# Mutating a nanobody against a Myxococcus HicB family protein

The target was a HicB family protein from Myxococcus, possibly a single domain of it: MNCTRRPQLFFKSTPGGPLGWRTTIRAEGLPEVKEDGRNSDEAKTLAYASLQRLVDASEAQGKPLDIEDFDIYVVDDDAEGAQ

The starting binder was a nanobody (VHH), numbered sequentially along its chain: QVQLVESVGGLVQPGDSLRLSCAASGPNFMIYSFAWFRQVPGKEREFVSHISRRSRTYYADSVEGRFTISRDSAKRTVYLQMNTLAPEDTAAYYCAATNKAVRDLSDPGAYDSWGQGTLVTVSS

All structures and binding outcomes described here are computational predictions, and none was measured in an experiment.

## 1. A101G

The CDR3 mutation A101G was predicted to improve binding. The binder's A101 had rested against target D69 while its backbone hydrogen-bonded to target R6 and D71. Glycine gave up the D69 contact, kept those bonds and added a backbone-to-backbone hydrogen bond with target F70. Having no side chain, it probably let the loop settle closer to the target's main chain.

Elsewhere, binder R54 gained packing against target Q52 and V55, and binder R103 gained a hydrogen bond to target N2. This variant became the running best.

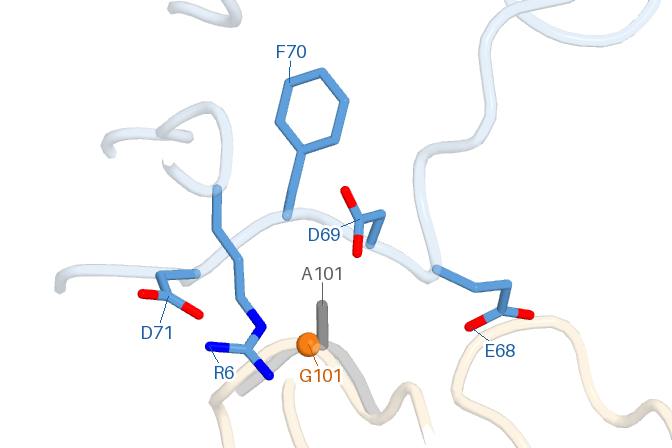
A101G is shown with the old side chain in gray, the new residue in orange, and target residues R6, D69, F70 and D71 in blue. Dashes in these pictures mark polar contacts in a single prediction; a bond that most other predictions lack is treated as absent in the text.

## 2. I31Q

With I31Q in CDR1, the nanobody was predicted to bind far worse. The binder's I31 had packed against F11 and I72, hydrophobic residues on the target's strands. The variant could not be placed reliably on the target, so its contacts are unknown. A plausible explanation is that glutamine's amide would lose its bonds to water on this nonpolar patch and find little to replace them. Isoleucine stayed.

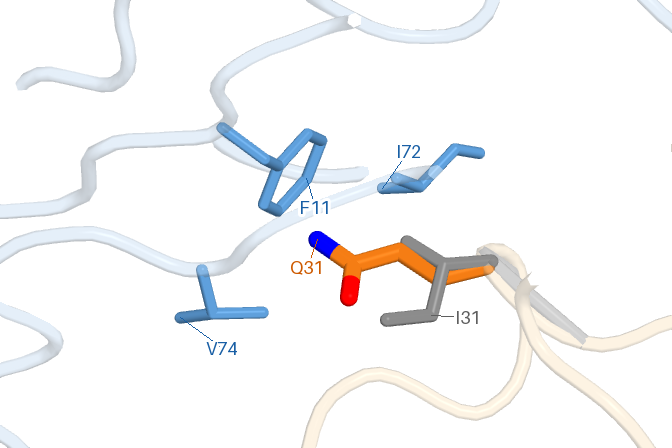
I31Q is laid onto the earlier design's pose, beside target F11, I72 and V74.

## 3. G101R

The predicted effect of G101R was negative. Arginine kept the binder's backbone hydrogen bonds to target R6 and D71 and lay against target D69, but the bond to target F70 disappeared. This resembled the original alanine, suggesting that a side chain here holds the loop away from F70.

Among other shifts, binder R103 lost touch with target N2, and the framework residue R76 lost its salt bridge to target D41. The running best kept glycine.

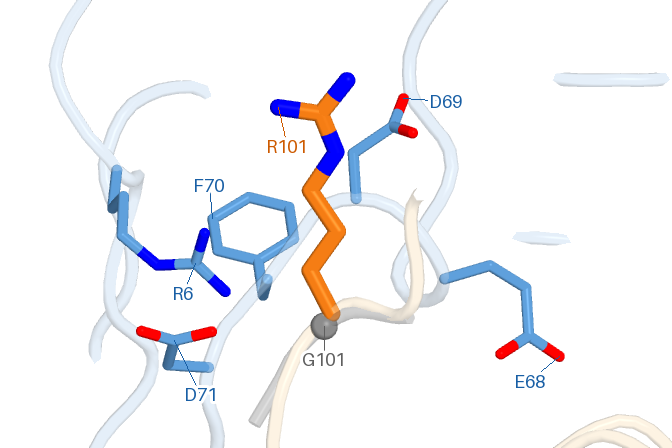
G101R is shown with target R6, D69, F70 and D71.

## 4. R103L

R103L, further along CDR3, was predicted to impair binding severely. The binder's R103 had hydrogen-bonded to target N2 and to the backbone of N2 and T4, formed a salt bridge with target D69, and packed against N2 and R6. Leucine retained only the packing against target R6.

Removing arginine ended a close approach between positive charges, binder R103 and target R6, but any relief was apparently outweighed by the lost polar bonds. The mutation was dropped.

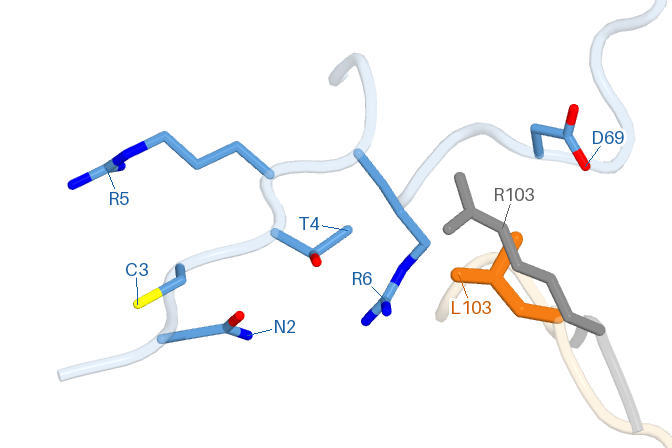
R103L is shown with target N2, T4, R6 and D69.

## 5. G101L

The G101L variant was predicted to bind much worse than the running best. Binder G101 had lain against target R6, F70 and D71, bonding through its backbone alone. With leucine, no trustworthy arrangement of the complex emerged. A bulky, branched side chain may simply not fit where the main chains come so close, and glycine was retained.

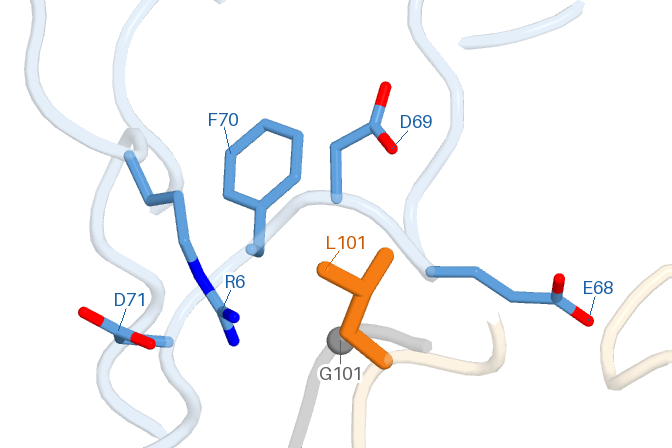
G101L is shown with target R6, F70 and D71.

## 6. R103T

R103T was predicted to impair binding. Threonine made a hydrogen bond to target R6, but the binder lost arginine's bonds to target N2 and T4 and its salt bridge to D69. A short, neutral side chain can serve a nearby partner, but it probably cannot connect the target's N-terminal loop with D69 as arginine did. The running best was unchanged.

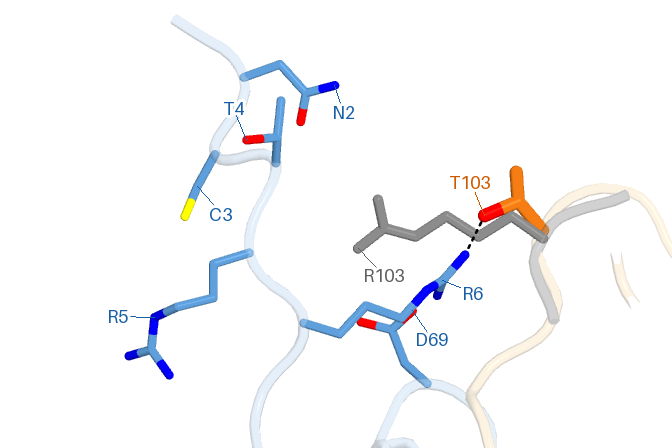
R103T is shown with target N2, T4, R6 and D69.

## 7. R54N

In CDR2, R54N had a negative predicted effect. The binder's R54 had lain along target Q52, V55, I67 and E68, hydrogen-bonding to Q52 and forming a salt bridge with D56. Asparagine kept a bond to Q52 and the backbone bond to E68, and added one to target Y48. The salt bridge and packing were gone, however, and binder M30 and R103 also lost contacts.

The new hydrogen bond seemingly could not replace a long, positive side chain on this acidic helical surface. Arginine stayed.

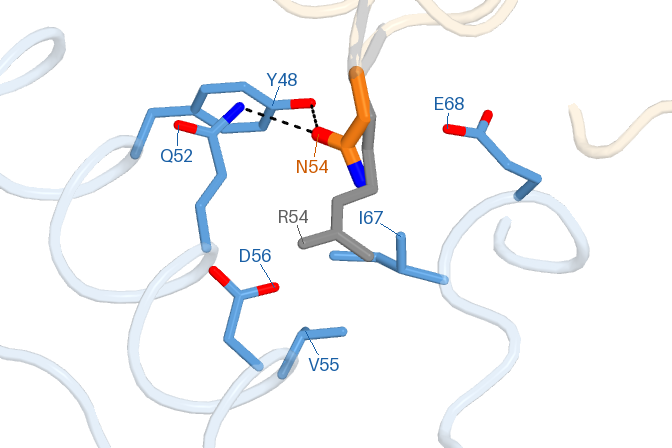
R54N is shown with target Y48, Q52, V55, D56, I67 and E68.

## 8. M30Y

M30Y in CDR1 left predicted binding about the same. The binder's methionine had touched target F11, K44 and Y48. Tyrosine still packed against the aromatic F11 and Y48 but no longer against K44. The site appeared to have room for a ring without rewarding it, and the running best kept M30.

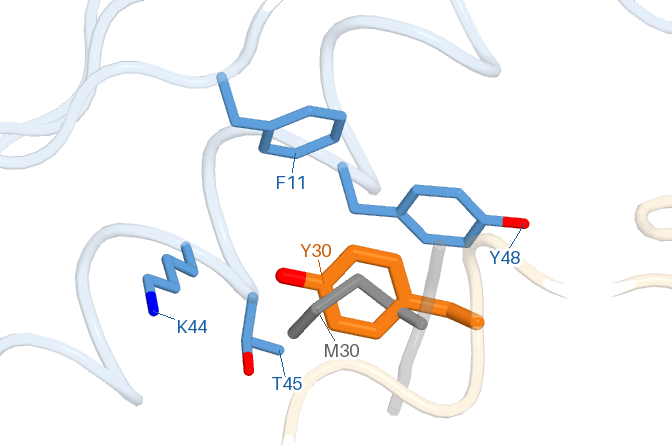
M30Y is shown with target F11, K44 and Y48.

## 9. G101D

For G101D, the predicted effect was strongly negative. The variant had no dependable bound position, so nothing could be said about whether the binder's backbone bonds to target R6, F70 and D71 survived. Aspartate would bring a negative charge near target D69 and D71, which may have added to the cost. Charge alone would not explain this position, though, since leucine and arginine also fared poorly. Glycine remained.

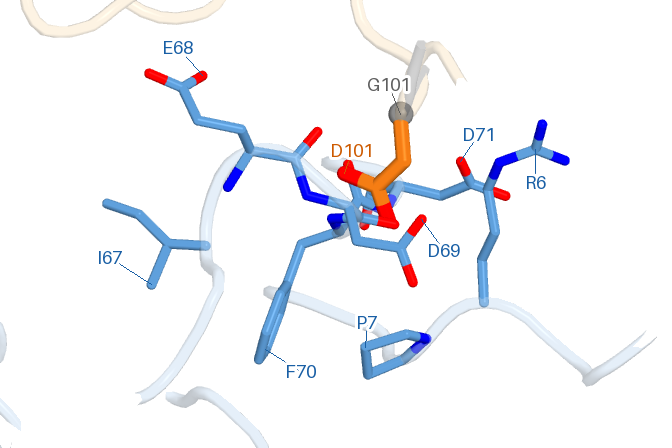
G101D is laid onto the earlier design's pose, near target R6, D69, F70 and D71.

## 10. R103N

The nanobody carrying R103N was predicted to bind worse. Like threonine, asparagine hydrogen-bonded to target R6 and gave up the links to target N2, T4 and D69. Both small polar residues cost less than leucine, perhaps because they kept a hydrogen bond at the site. Neither matched the reach and charge of arginine, which was retained.

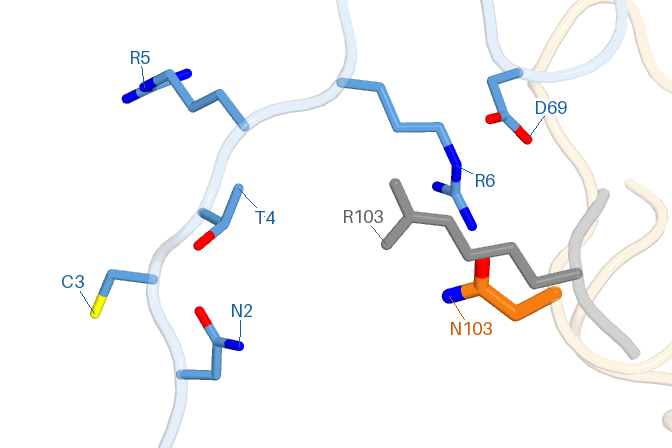
R103N is shown with target N2, T4, R6 and D69.

## 11. M30I

M30I was predicted to make little difference to binding. Isoleucine packed against target K44 and Y48 but lost methionine's contact with F11, and binder R103 lost a hydrogen bond to target N2. Methionine, tyrosine and isoleucine all touched Y48, so position 30 seemed to accept varied shapes that offer that ring some nonpolar surface. The mutation was not carried forward.

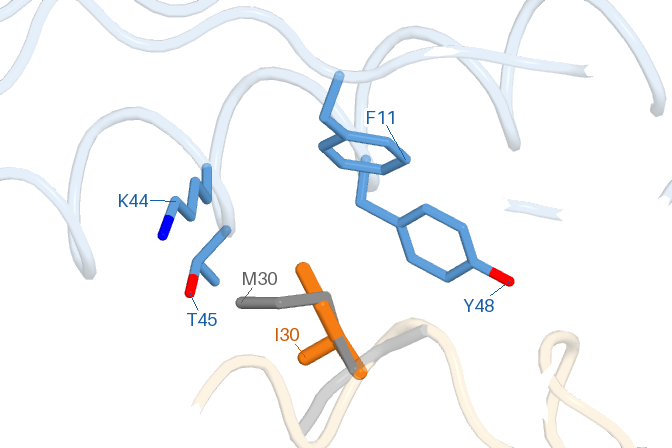
M30I is shown with target F11, K44 and Y48.

## 12. I31L

I31L was predicted to improve binding. Leucine kept the binder's packing against target F11 and I72 and also reached Y48 on the neighboring helix. It is the same size as isoleucine but branches one carbon further from the backbone, which probably suited the space between these residues better.

Binder R53 also gained packing and a backbone hydrogen bond with target E68, while binder N99 traded a hydrogen bond to the backbone of target I72 for packing against that residue. The running best now carried I31L/A101G.

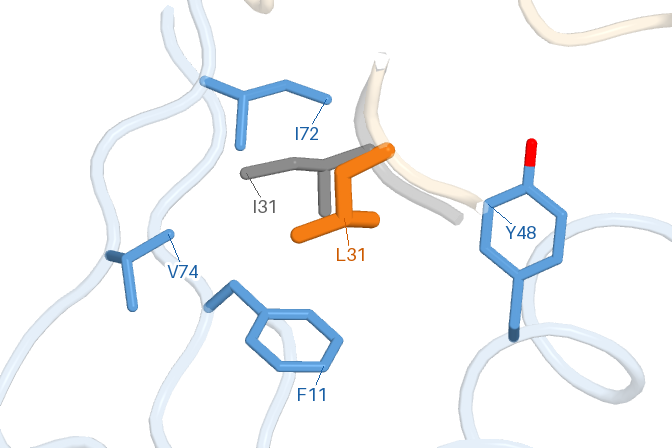
I31L is shown with target F11, Y48, I72 and V74.

## 13. L31Y

With L31Y, the binder was predicted to bind far worse. Tyrosine touched the same target residues as leucine, F11, Y48 and I72, so its own contacts do not explain the drop. Nearby, binder M30 lost its backbone hydrogen bond to target Y48 and picked up contact with T45, and binder N99 stopped packing against target I72. These shifts suggest that the larger ring displaced its neighbors. Leucine was kept.

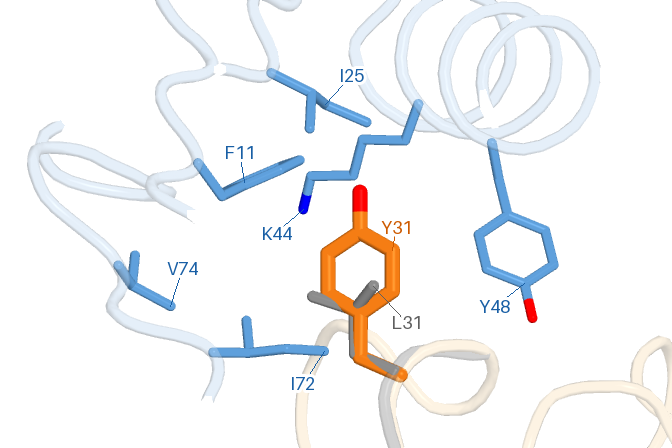
L31Y is shown with target F11, K44, Y48 and I72.

## 14. L31R

L31R was predicted to impair binding greatly. Where the binder's leucine had nestled among target F11, Y48 and I72, arginine gave no reliable model of the complex. Burying a long, charged side chain among these residues would probably be costly. Together with glutamine and tyrosine, this result pointed to a site that prefers a medium-sized aliphatic residue, and L31 stayed.

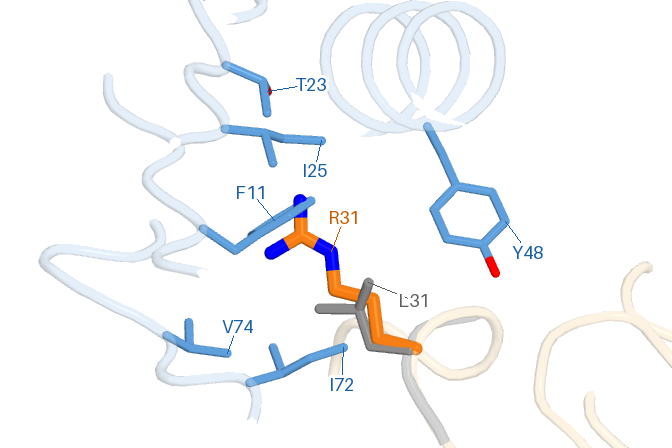
L31R is laid onto the earlier design's pose, among target F11, Y48, I72 and V74.

## 15. R54S

The predicted effect of R54S was large and negative. In the running best, binder R54 formed salt bridges with target D56 and E59, hydrogen-bonded to Q52, and packed against Q52, I67 and E68. Serine bonded only to E68. The binder also lost the backbone bonds from M30 and R53 to target Y48, and the salt bridge from R103 to target D69.

As with asparagine, losing length and charge probably cost the hold on the helix, and here the loosening appeared to spread across the CDRs. The variant was set aside.

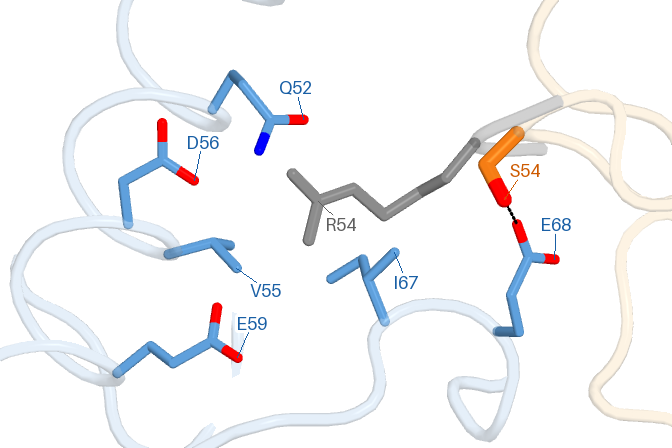
R54S is shown with target Q52, D56, E59, I67 and E68.

## 16. R103Y

The R103Y variant was predicted to bind much worse. Tyrosine packed against target R6 but replaced neither arginine's hydrogen bonds to target N2 and T4 nor its salt bridge to D69. Binder R54 also lost its hydrogen bond to target Q52 and its packing against E68. An aromatic ring can pair favorably with an arginine such as R6, but that was evidently too little here. R103 was retained.

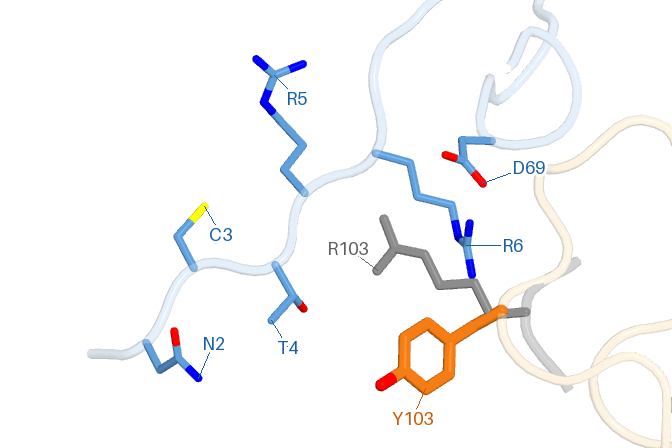
R103Y is shown with target N2, T4, R6 and D69.

## 17. R103H

R103H, too, was predicted to impair binding severely. Histidine only rested against target R6, leaving N2, T4 and D69 without their partner at this binder position. It is shorter than arginine and mostly uncharged at neutral pH, which probably made it a poor substitute. Leucine, tyrosine and histidine, the replacements that merely packed against R6, all brought large predicted losses. The running best stood.

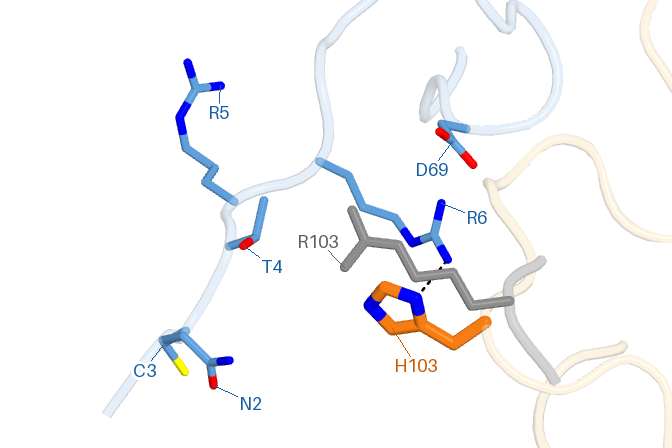
R103H is shown with target N2, T4, R6 and D69.

## 18. K100Y

For K100Y in CDR3, the predicted effect was strongly negative. The binder's K100 had packed against target D71 and hydrogen-bonded to the backbone of I72. The tyrosine variant could not be positioned with confidence. A rigid ring may have disturbed the loop's fit along this strand, or lysine's charge may have mattered beside the acidic D71. This substitution alone cannot separate those explanations. Lysine stayed.

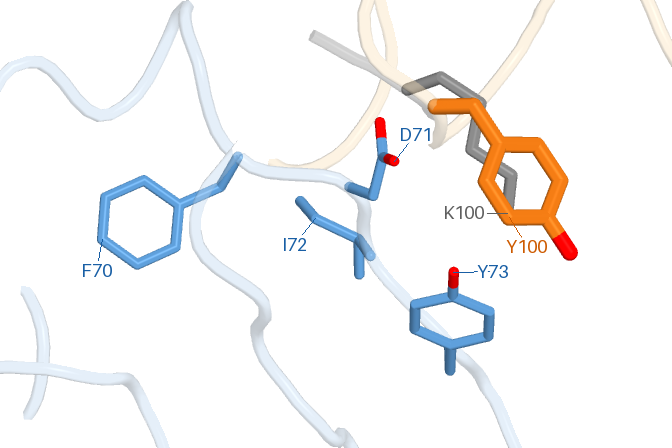
K100Y is shown with target F70, D71, I72 and Y73.

## 19. G101R

G101R, now made in the design containing L31, was predicted to bind far worse. Binder G101 had made backbone hydrogen bonds to target F70 and D71, and this time the arginine variant yielded no credible bound structure. The penalty exceeded that in variant 3, for reasons the contacts do not reveal. Both results fit the inference that a side chain here hinders close backbone pairing, and glycine was kept.

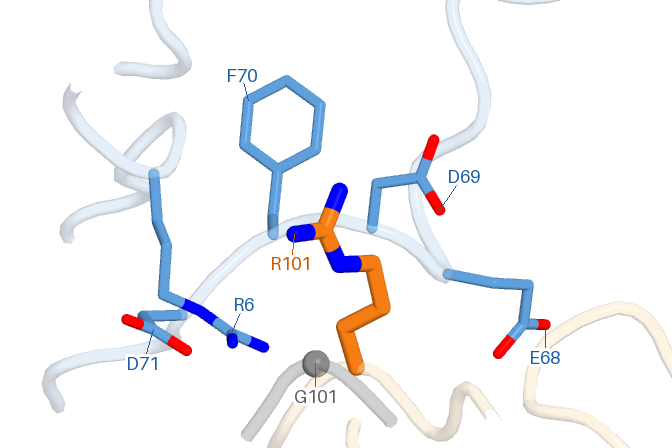
G101R is shown with target R6, D69, F70 and D71.

## The final design and what the target favors

The best design overall was I31L/A101G. It was predicted to bind far better than the starting nanobody, and its interface was modelled with confidence.

Its sequence was: QVQLVESVGGLVQPGDSLRLSCAASGPNFMLYSFAWFRQVPGKEREFVSHISRRSRTYYADSVEGRFTISRDSAKRTVYLQMNTLAPEDTAAYYCAATNKGVRDLSDPGAYDSWGQGTLVTVSS

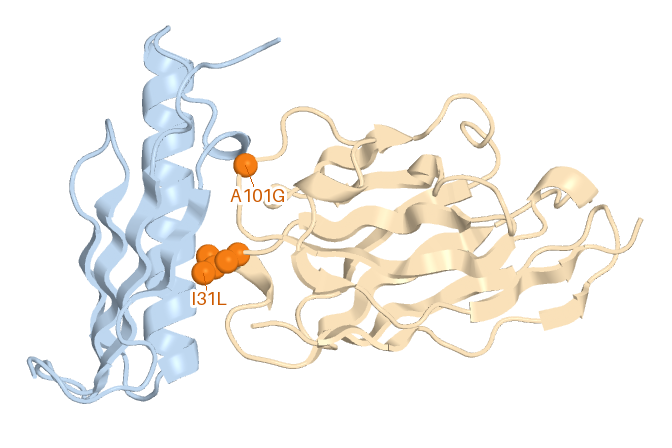
The whole final complex is shown with the target in pale blue, the binder in pale orange, and the mutated positions as orange spheres.

The predictions favor a close backbone fit between CDR3 and the target's F70 to I72 stretch. Binder position 101 did best as glycine, and position 100 did far better as lysine than as tyrosine. On the hydrophobic patch formed by target F11, Y48 and I72, they favor a medium-sized aliphatic side chain at binder position 31, with leucine ahead of isoleucine. Neighboring position 30 was more forgiving, accepting methionine, isoleucine or tyrosine.

They also favor long, positive side chains that can make several kinds of contact at once. Binder R54 engaged target Q52, D56 and E59, while binder R103 linked target N2, T4 and D69 despite the nearby positive R6. Binder N28, S52, R53 and N99 contributed hydrogen bonds too, notably from R53 to the backbone of target I67, E68 and F70, but these positions were never mutated, so their preferences remain untested.

The changes to avoid, according to these predictions, are adding a side chain at binder position 101, placing a ring at 100, putting a polar, charged or bulky aromatic residue at 31, and exchanging the arginines at 54 and 103 for shorter or uncharged residues.